The target is a pyridoxamine 5'-phosphate oxidase N-terminal domain-containing protein from Cyanobacteriota.

Target sequence: MPSFDAALTAYQTLPQRVKSLMLSTVSADGNPHASYAPFTIDDTYQIYLLTSGLSAHTQHLLSTGRASVLIIEDESQTQQVFARQRLTYDCQVIPIPRHSEGWEIQIAQMEARFGPIIAMLRQLEDFQLFRLSPQAGRFVMGFGAAYAVDPNNLSQLQAGAITGEAS

Starting minibinder sequence: NNLEGWFPKSYVERTVERRRRTTRRWVREYYAEDGYSDAELEAIAQDYLDTPLDYVFGNGVKVKPDN

Here is the predicted structure of the unmutated complex.
């Protein structure tokens, strides 16, 4: 059984071990949509996505202001697929205006992580930058080790495993 | 018929064309001091242009007829 300290360390490490997330959005009419995005995450656990203006998930982020993300360890690093380490956040979505201070800071962080493709993409007028702000989260470490994220400090898990909660 | 997230064909074509022009200009500026020939710069630009951006940074683009 992993200790709480081991679960907390794994939680804090997982977003650094992967470069992309699975994104769940809904259309304005409530139709679910699954997609994917490269991301960065800052030290306050805000998540940043740069997305194509021609993509449905960009329109969903704009129209609904909501998204769910799945950050999940690579399957090749998973011993048991049923215990695959994973993190879900329910997020509010805030567009970051082009040329704002927030834009410049977060595009620079993305370029540091992903290289010159970001320097090119930022020149394309239809690409949009979003901040996803986690409101609730759940971390699965393995069998019998699922934890709620502390909503008042996103760097922390709440003590005590949770049971029976749907993802 | 709900077409949220669908884009008129002409809008998509104009957006893609603007991306192509911007990408070629940017590659020449970004790599200006790296010693590449014109042919090499065009090859670099083509590698960026061959990236399927709407599938890499989205889940594809849905196109509807123009009005």
């Amino acid at each position: 059984m992993p200790s709480f300290d081991a679960a907390l360390t794994a939680y804090q490490t997982l977003p650094q071990r992967v470069k992309s997330l699975m994104l769940s959005t809904v259309s304005a009419d409530g139709n679910p949509h699954a997609s994917y995005a490269p991301f960065t995450i800052d030290d306050t656990y805000q998540i940043y996505l740069l997305t194509s203006g021609l993509s449905a998930h960009t329109q969903h982020l704009l129209s609904t202001g909501r998204a769910s993300v799945l950050i999940i360890e690579d399957e090749s690093q998973t011993q048991q697929v049923f215990a695959r380490q994973r993190l879900t956040y329910d997020c509010q979505v805030i567009p970051i205006p082009r040329h704002s201070e927030g834009w410049e800071i977060q595009i620079a962080q993305m370029e540091a992580r992903f290289g010159p493709i970001i320097a090119m993409l930022r020149q394309l007028e239809d690409f949009q930058l979003f901040r996803l702000s986690p409101q609730a989260g759940r971390f699965v470490m393995g069998f019998g080790a699922a934890y709620a994220v502390d909503p008042n400090n996103l760097s922390q898990l709440q003590a005590g495993a949770i049971t029976g909660e749907a993802s | 018929n709900n077409l949220e997230g669908w884009f008129p064909k002409s809008y998509v074509e104009r957006t893609v064309e603007r991306r192509r022009r911007t990408t070629r200009r940017w590659v020449r500026e970004y790599y200006a001091e790296d010693g590449y020939s014109d042919a090499e710069l065009e090859a670099i630009a083509q590698d960026y242009l061959d990236t399927p951006l709407d599938y890499v940074f989205g889940n594809g683009v849905k196109v509807k007829p123009d009005n």

Nothing here is measured experimentally; all structures and binding effects are computational predictions.

Mutating Phe7 to Val is predicted to leave the design about as good a binder as the starting sequence, which remains the baseline. From a loop ahead of the binder's first helix, Phe7 rests against target Leu54 and Gln59. The smaller valine only grazes Gln59, and a few other contacts go, but binder Val61 now reaches target Gln59. The phenyl ring seems to contribute little.

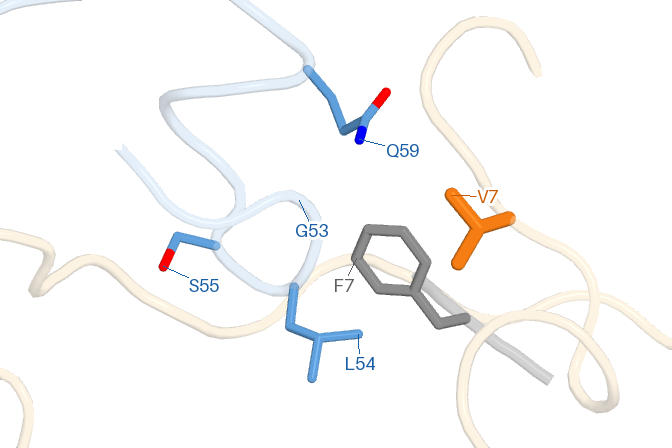
Phe7 to Val, with the old side chain in gray, the new one in orange, and target Gly53, Leu54, Ser55 and Gln59 in blue. Throughout, dashed lines are the polar contacts of just the one model drawn; the discussion ignores those that don't recur across predictions.

Predicted binding by the Pro52 to Val design far surpasses that of the baseline. Pro52, in the binder's second helix, has no lasting contact with the target, whereas valine nestles among target Met120, Leu121, Leu124 and Phe127. The pose shifts, and binder Tyr55 now meets target Pro38 and Phe127 and hydrogen-bonds to the backbone of target Leu50. The gain probably reflects both the covering of a hydrophobic patch and the recruitment of the tyrosine. This design becomes the baseline.

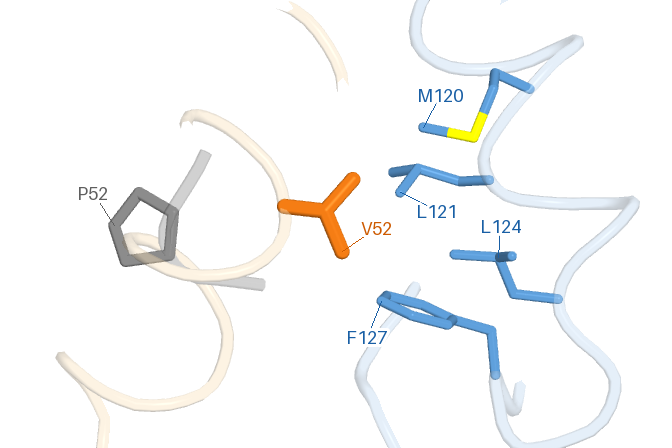
Pro52 to Val beside target Met120, Leu121, Leu124 and Phe127, with the old binder laid onto the new pose.

For this binder, Ala43 to Glu is computed to be binding-neutral. Neither side chain engages the target from this second-helix position, so the added charge presumably just meets solvent. Ala43 stays.

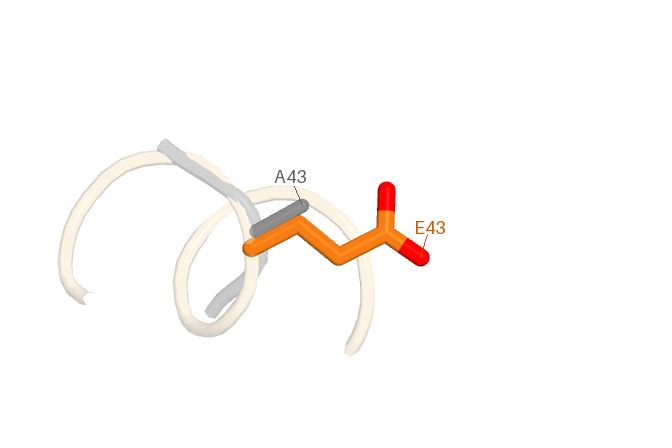
Ala43 to Glu, with no target residue near enough to draw.

When Trp26 to Tyr and Asn59 to Leu are introduced into the baseline, predicted binding is greatly weakened. In the baseline, first-helix Trp26 lies across target Pro116, Ala119, Met120 and Gln123. Asn59, ending the second helix, touches target Ser35 and His57 and hydrogen-bonds to the backbone of target Tyr36. Tyrosine offers less surface than tryptophan, and a leucine side chain cannot hydrogen-bond, so either change could hurt. The mutant cannot be placed reliably on the target, leaving no new contacts to tell them apart. Both mutations are dropped.

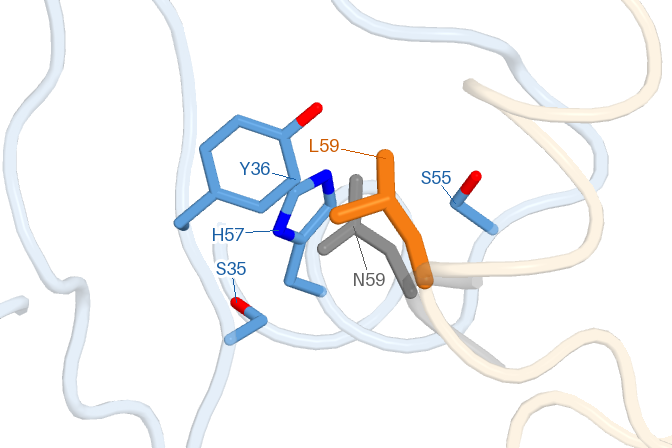
Asn59 to Leu, with target Ser35, Tyr36, Ser55 and His57.

Modelled affinity after Phe7 to His and Thr23 to Ile stands above that of the baseline. His7 keeps the contact with target Leu54 and adds hydrogen bonds to the backbone of target Gly53 and Leu54, which a phenyl ring cannot make. Ile23, in the first helix, touches target Met120 as threonine does, but with a wholly nonpolar side chain. Either could help, and this design does not separate them. Both mutations enter the baseline.

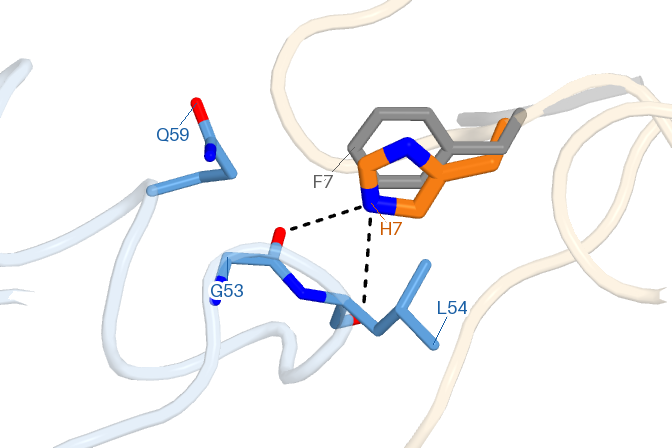
Phe7 to His, with target Gly53, Leu54 and Gln59.

The next design tries Glu4 to Gln with Asn59 to Trp; binding drops sharply, per the model. Glu4, in the binder's opening loop, only brushes target Ala28 and Ser63, and glutamine makes no stable contact. Trp59 retains the main-chain hydrogen bond to target His33 and leans on target Ser35 and Tyr36, but loses asparagine's bond to the Tyr36 backbone and its contact with target His57. Position 59 is the likelier cause, since both designs that replace this small polar residue fare badly, though each carries a second mutation. Neither mutation is kept.

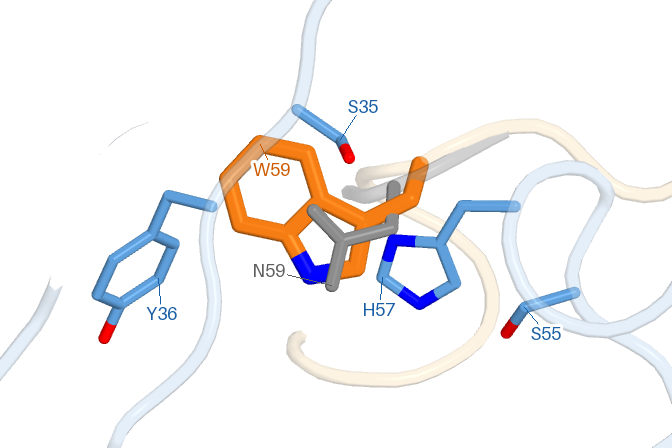
Asn59 to Trp, with target Ser35, Tyr36, Ser55 and His57.

Changing Tyr55 to Lys is expected to leave the design a much weaker binder. The tyrosine fits against target Tyr36, Ala37, Pro38 and Phe127 and hydrogen-bonds to the backbone of target Leu50. Lysine trades all of this for a contact with target Leu121, and neighboring binder Val56 loses its hold on target Ser55 and Phe127. A flexible, charged chain appears to be a poor substitute for a ring in this largely nonpolar site. Tyr55 stays.

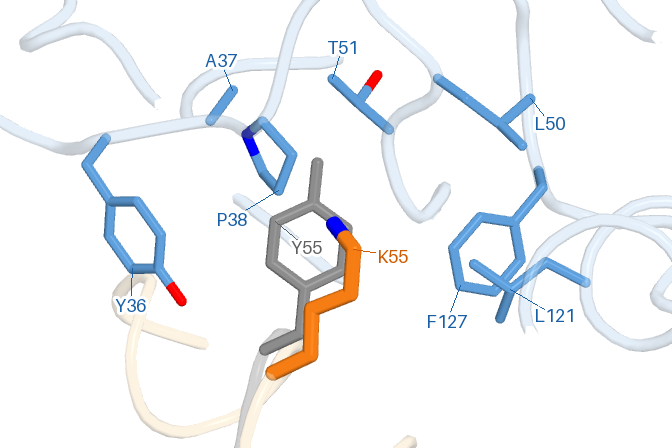
Tyr55 to Lys among target Tyr36, Ala37, Pro38, Leu50, Leu121 and Phe127.

Computed binding by the design with Arg18 to Leu and Tyr31 to Ile trails that of the baseline. Both positions are in the first helix, where Arg18 forms a salt bridge with target Glu125 and Tyr31 skims target Pro116. Neither replacement engages the target, and binder Trp26 and Tyr30 also come away from Pro116. The cost may lie in the lost charge pair, the looser packing or both. The baseline is unchanged.

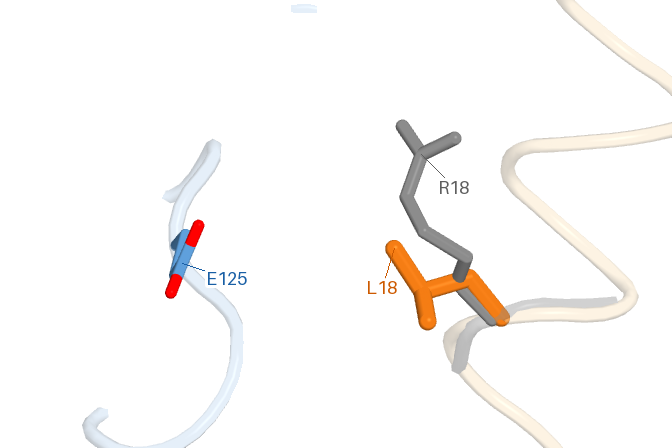
Arg18 to Leu, with target Glu125.

For this binder, Val56 to Leu is predicted to hinder binding. Val56, in the second helix, sits against target Ser52, Leu54 and Phe127, and its backbone hydrogen-bonds to target Ser55. Leucine touches only Leu54 and Ser55 and lacks that bond, while binder His7 loses its bond to target Gly53. The longer side chain probably fits poorly where a compact, beta-branched one sits well. Val56 is retained.

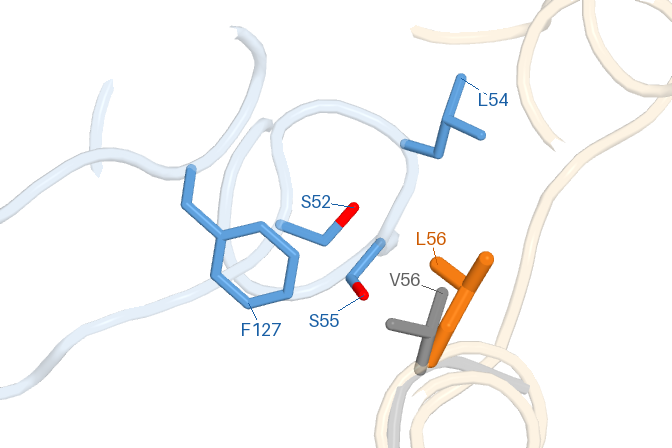
Val56 to Leu, with target Ser52, Leu54, Ser55 and Phe127.

When Arg19 to Trp is introduced into the baseline, modelled binding is improved. From the first helix, Arg19 hydrogen-bonds to target Ser52, touches target Leu124 and forms a salt bridge with target Asp126. Tryptophan gives up the Ser52 bond and the charge pair, but spreads over target Leu54, Leu124, Asp126 and Phe127 and hydrogen-bonds to Asp126. The indole likely suits this spot because it covers hydrophobic surface while still offering the aspartate a donor. Trp19 joins the baseline.

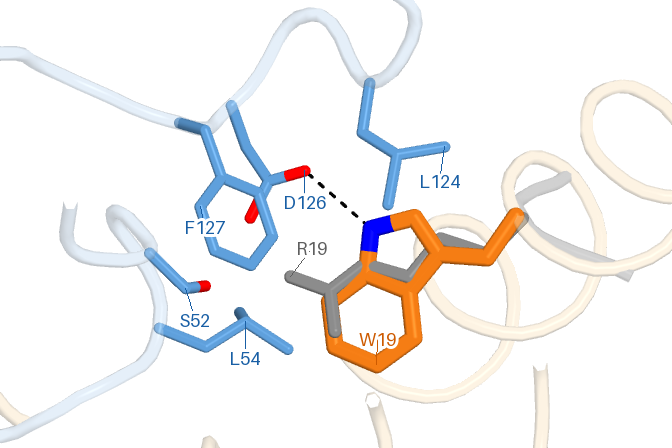
Arg19 to Trp among target Ser52, Leu54, Leu124, Asp126 and Phe127.

Predicted affinity after Glu4 to Pro and Ile23 to Thr stands about level with that of the baseline. Here Glu4 touches target Ala28 and hydrogen-bonds to target Ser63, and proline does neither. The restored Thr23 still meets target Met120, although binder Val52 no longer does. Unless the two mutations offset each other, neither position matters much, which hints that His7 accounts for the earlier gain shared with Ile23. The baseline keeps Glu4 and Ile23.

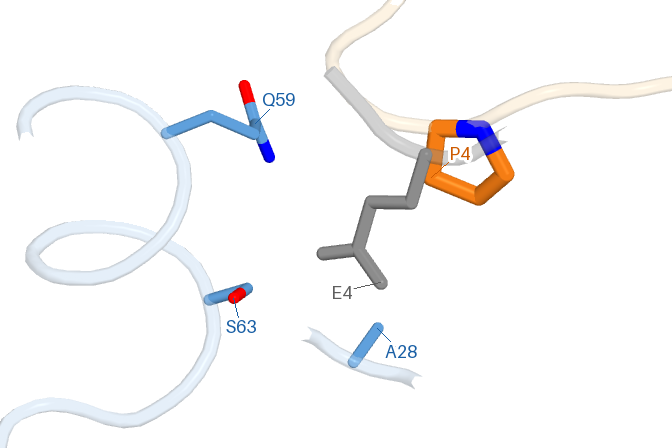
Glu4 to Pro, with target Ala28, Gln59 and Ser63.

Another design tries Asn2 to Ser; binding holds steady, per the model. Asn2, near the binder's N-terminus, has no settled partner in the baseline, and serine makes only glancing contact with target Asp29, apparently too little to count. The mutation is not carried forward.

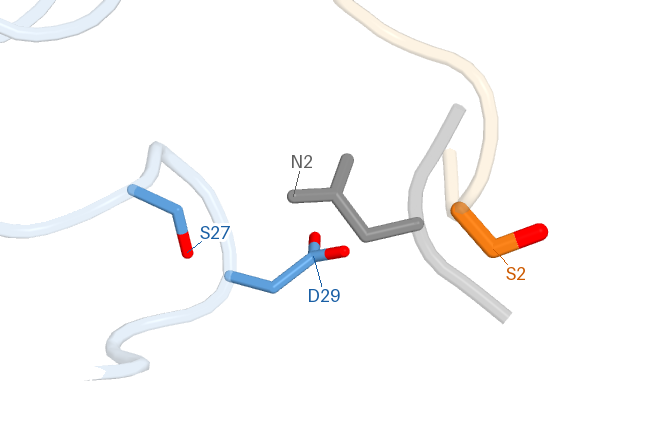
Asn2 to Ser, with target Ser27 and Asp29.

Swapping Lys9 to Arg is expected to leave the design an equally good binder. The mutation preserves the positive charge at a first-helix position where neither residue makes lasting contact with the target. Lys9 stays.

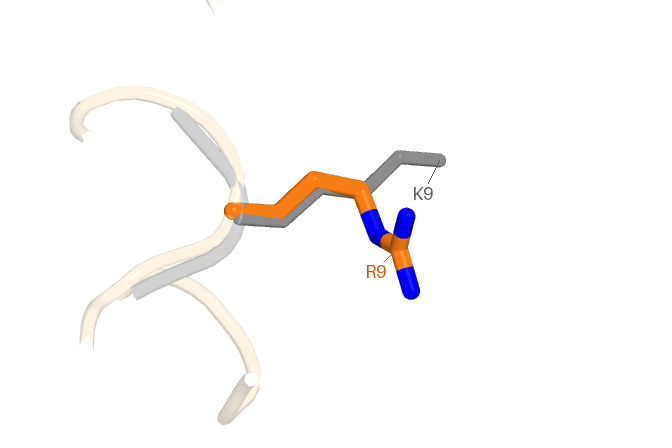
Lys9 to Arg, with no target residue close enough to show.

Modelled binding by the Val12 to Tyr design trails that of the baseline. Both side chains reach target Leu54 from the first helix, but with tyrosine present, binder His7 loses its packing against Leu54 and its hydrogen bond to the backbone of target Gly53. The large ring may crowd the histidine out of place. Val12 is retained.

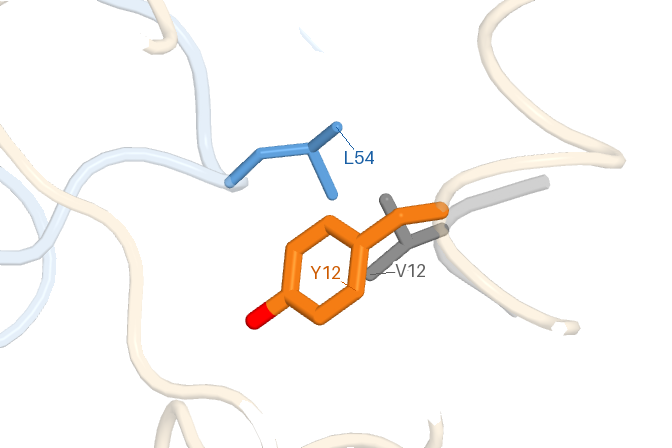
Val12 to Tyr, with target Leu54.

For this binder, Tyr11 to Arg is computed to hinder binding. Tyr11 is another first-helix residue lying against target Leu54, and arginine finds no stable partner. Binder His7 slips off Leu54 and loses its bond to target Gly53, and binder Val56 loses its bond to target Ser55. New contacts from binder Lys62 to target Leu54 and Ala56 evidently do not compensate. The tyrosine may help organize the cluster around Leu54, and it stays in the baseline.

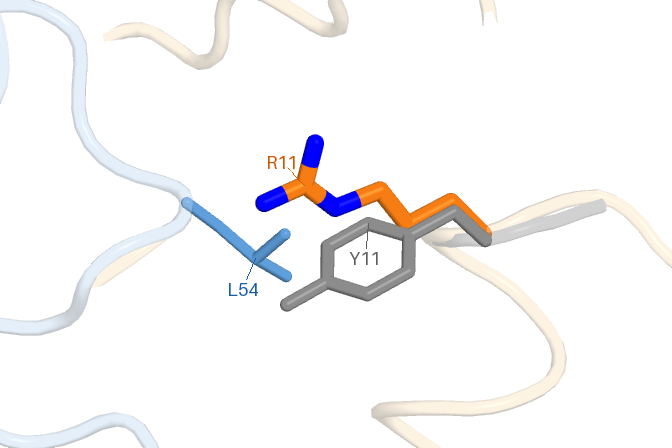
Tyr11 to Arg, with target Leu54.

When Asn2 to Arg is introduced into the baseline, predicted binding is left essentially unchanged. Arginine could in principle pair with target Asp29, but like serine it merely brushes that residue, perhaps because the chain end is mobile. Asn2 stays.

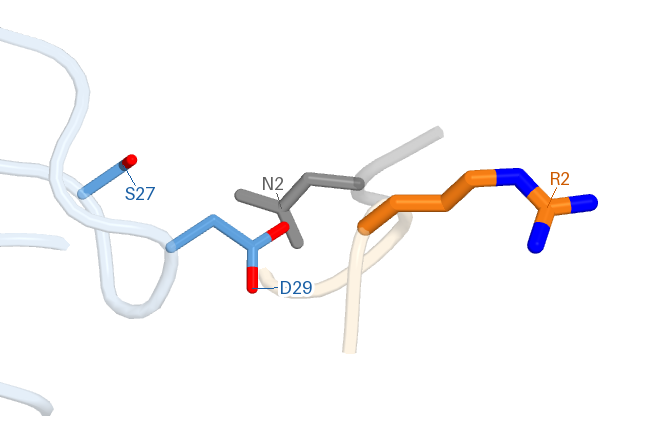
Asn2 to Arg, with target Ser27 and Asp29.

Computed affinity after Val56 to Thr stands roughly level with that of the baseline. Threonine keeps the contact with target Ser52 and the backbone hydrogen bond to target Ser55. It loses target Phe127, while binder Tyr55 picks up target Ala37. Threonine has nearly the shape of valine, so its tolerance, set against the leucine result, suggests that shape matters more here than hydrophobicity. The baseline keeps Val56.

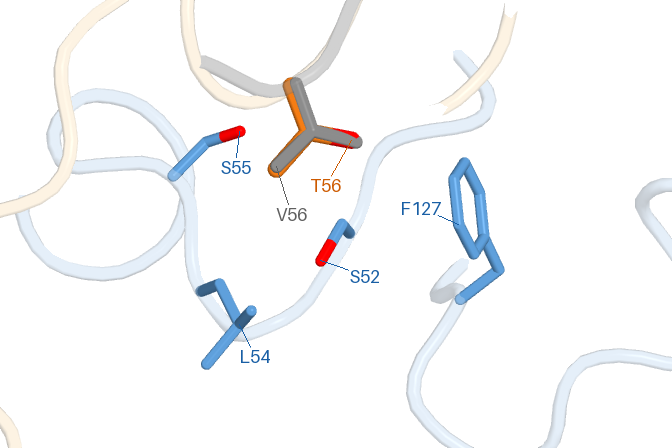
Val56 to Thr, with target Ser52, Leu54, Ser55 and Phe127.

The best design overall carries Phe7 to His, Arg19 to Trp, Thr23 to Ile and Pro52 to Val. It is predicted to bind far better than the starting design, with a confidently modelled interface.

Final sequence: NNLEGWHPKSYVERTVERWRRTIRRWVREYYAEDGYSDAELEAIAQDYLDTVLDYVFGNGVKVKPDN

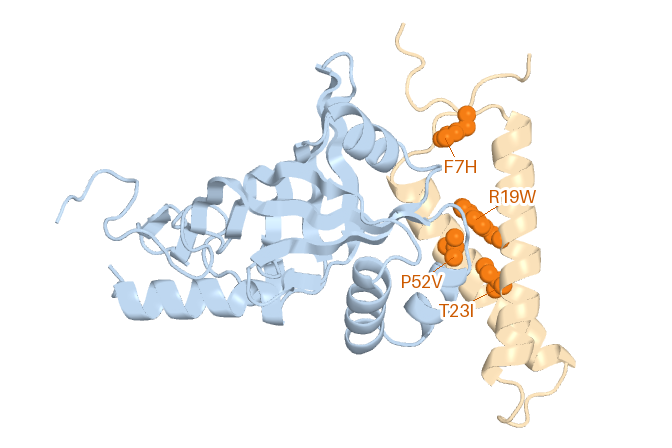
The whole final complex, with the target in pale blue, the binder in pale orange and the side chains that differ from the start as orange spheres.

The predictions favor a binder that covers the hydrophobic surface around target Met120, Leu124 and Phe127. On the binder, that means a compact nonpolar residue such as valine at 52, and at 19 a large aromatic that can also donate a hydrogen bond to target Asp126. Tyrosine is favored at 55, where it meets target Pro38 and Phe127 and bonds to the target backbone. Position 56 suits a small beta-branched residue, valine or threonine. Around target Leu54, the favored binder arrangement is an aromatic at 11, a small hydrophobic residue at 12 and probably histidine at 7 for its bonds to the target backbone. Binder Asn59 looks worth preserving, as less certainly do Trp26, Arg18 and Tyr31, though the evidence for all four comes from paired mutations.

The predictions disfavor replacing binder Tyr11 or Tyr55 with long, positively charged side chains, adding bulk at 12 or 56, and probably putting a large hydrophobic residue at 59. The mutations tried at binder positions 2, 9 and 43, which hardly engage the target, bring no predicted gain.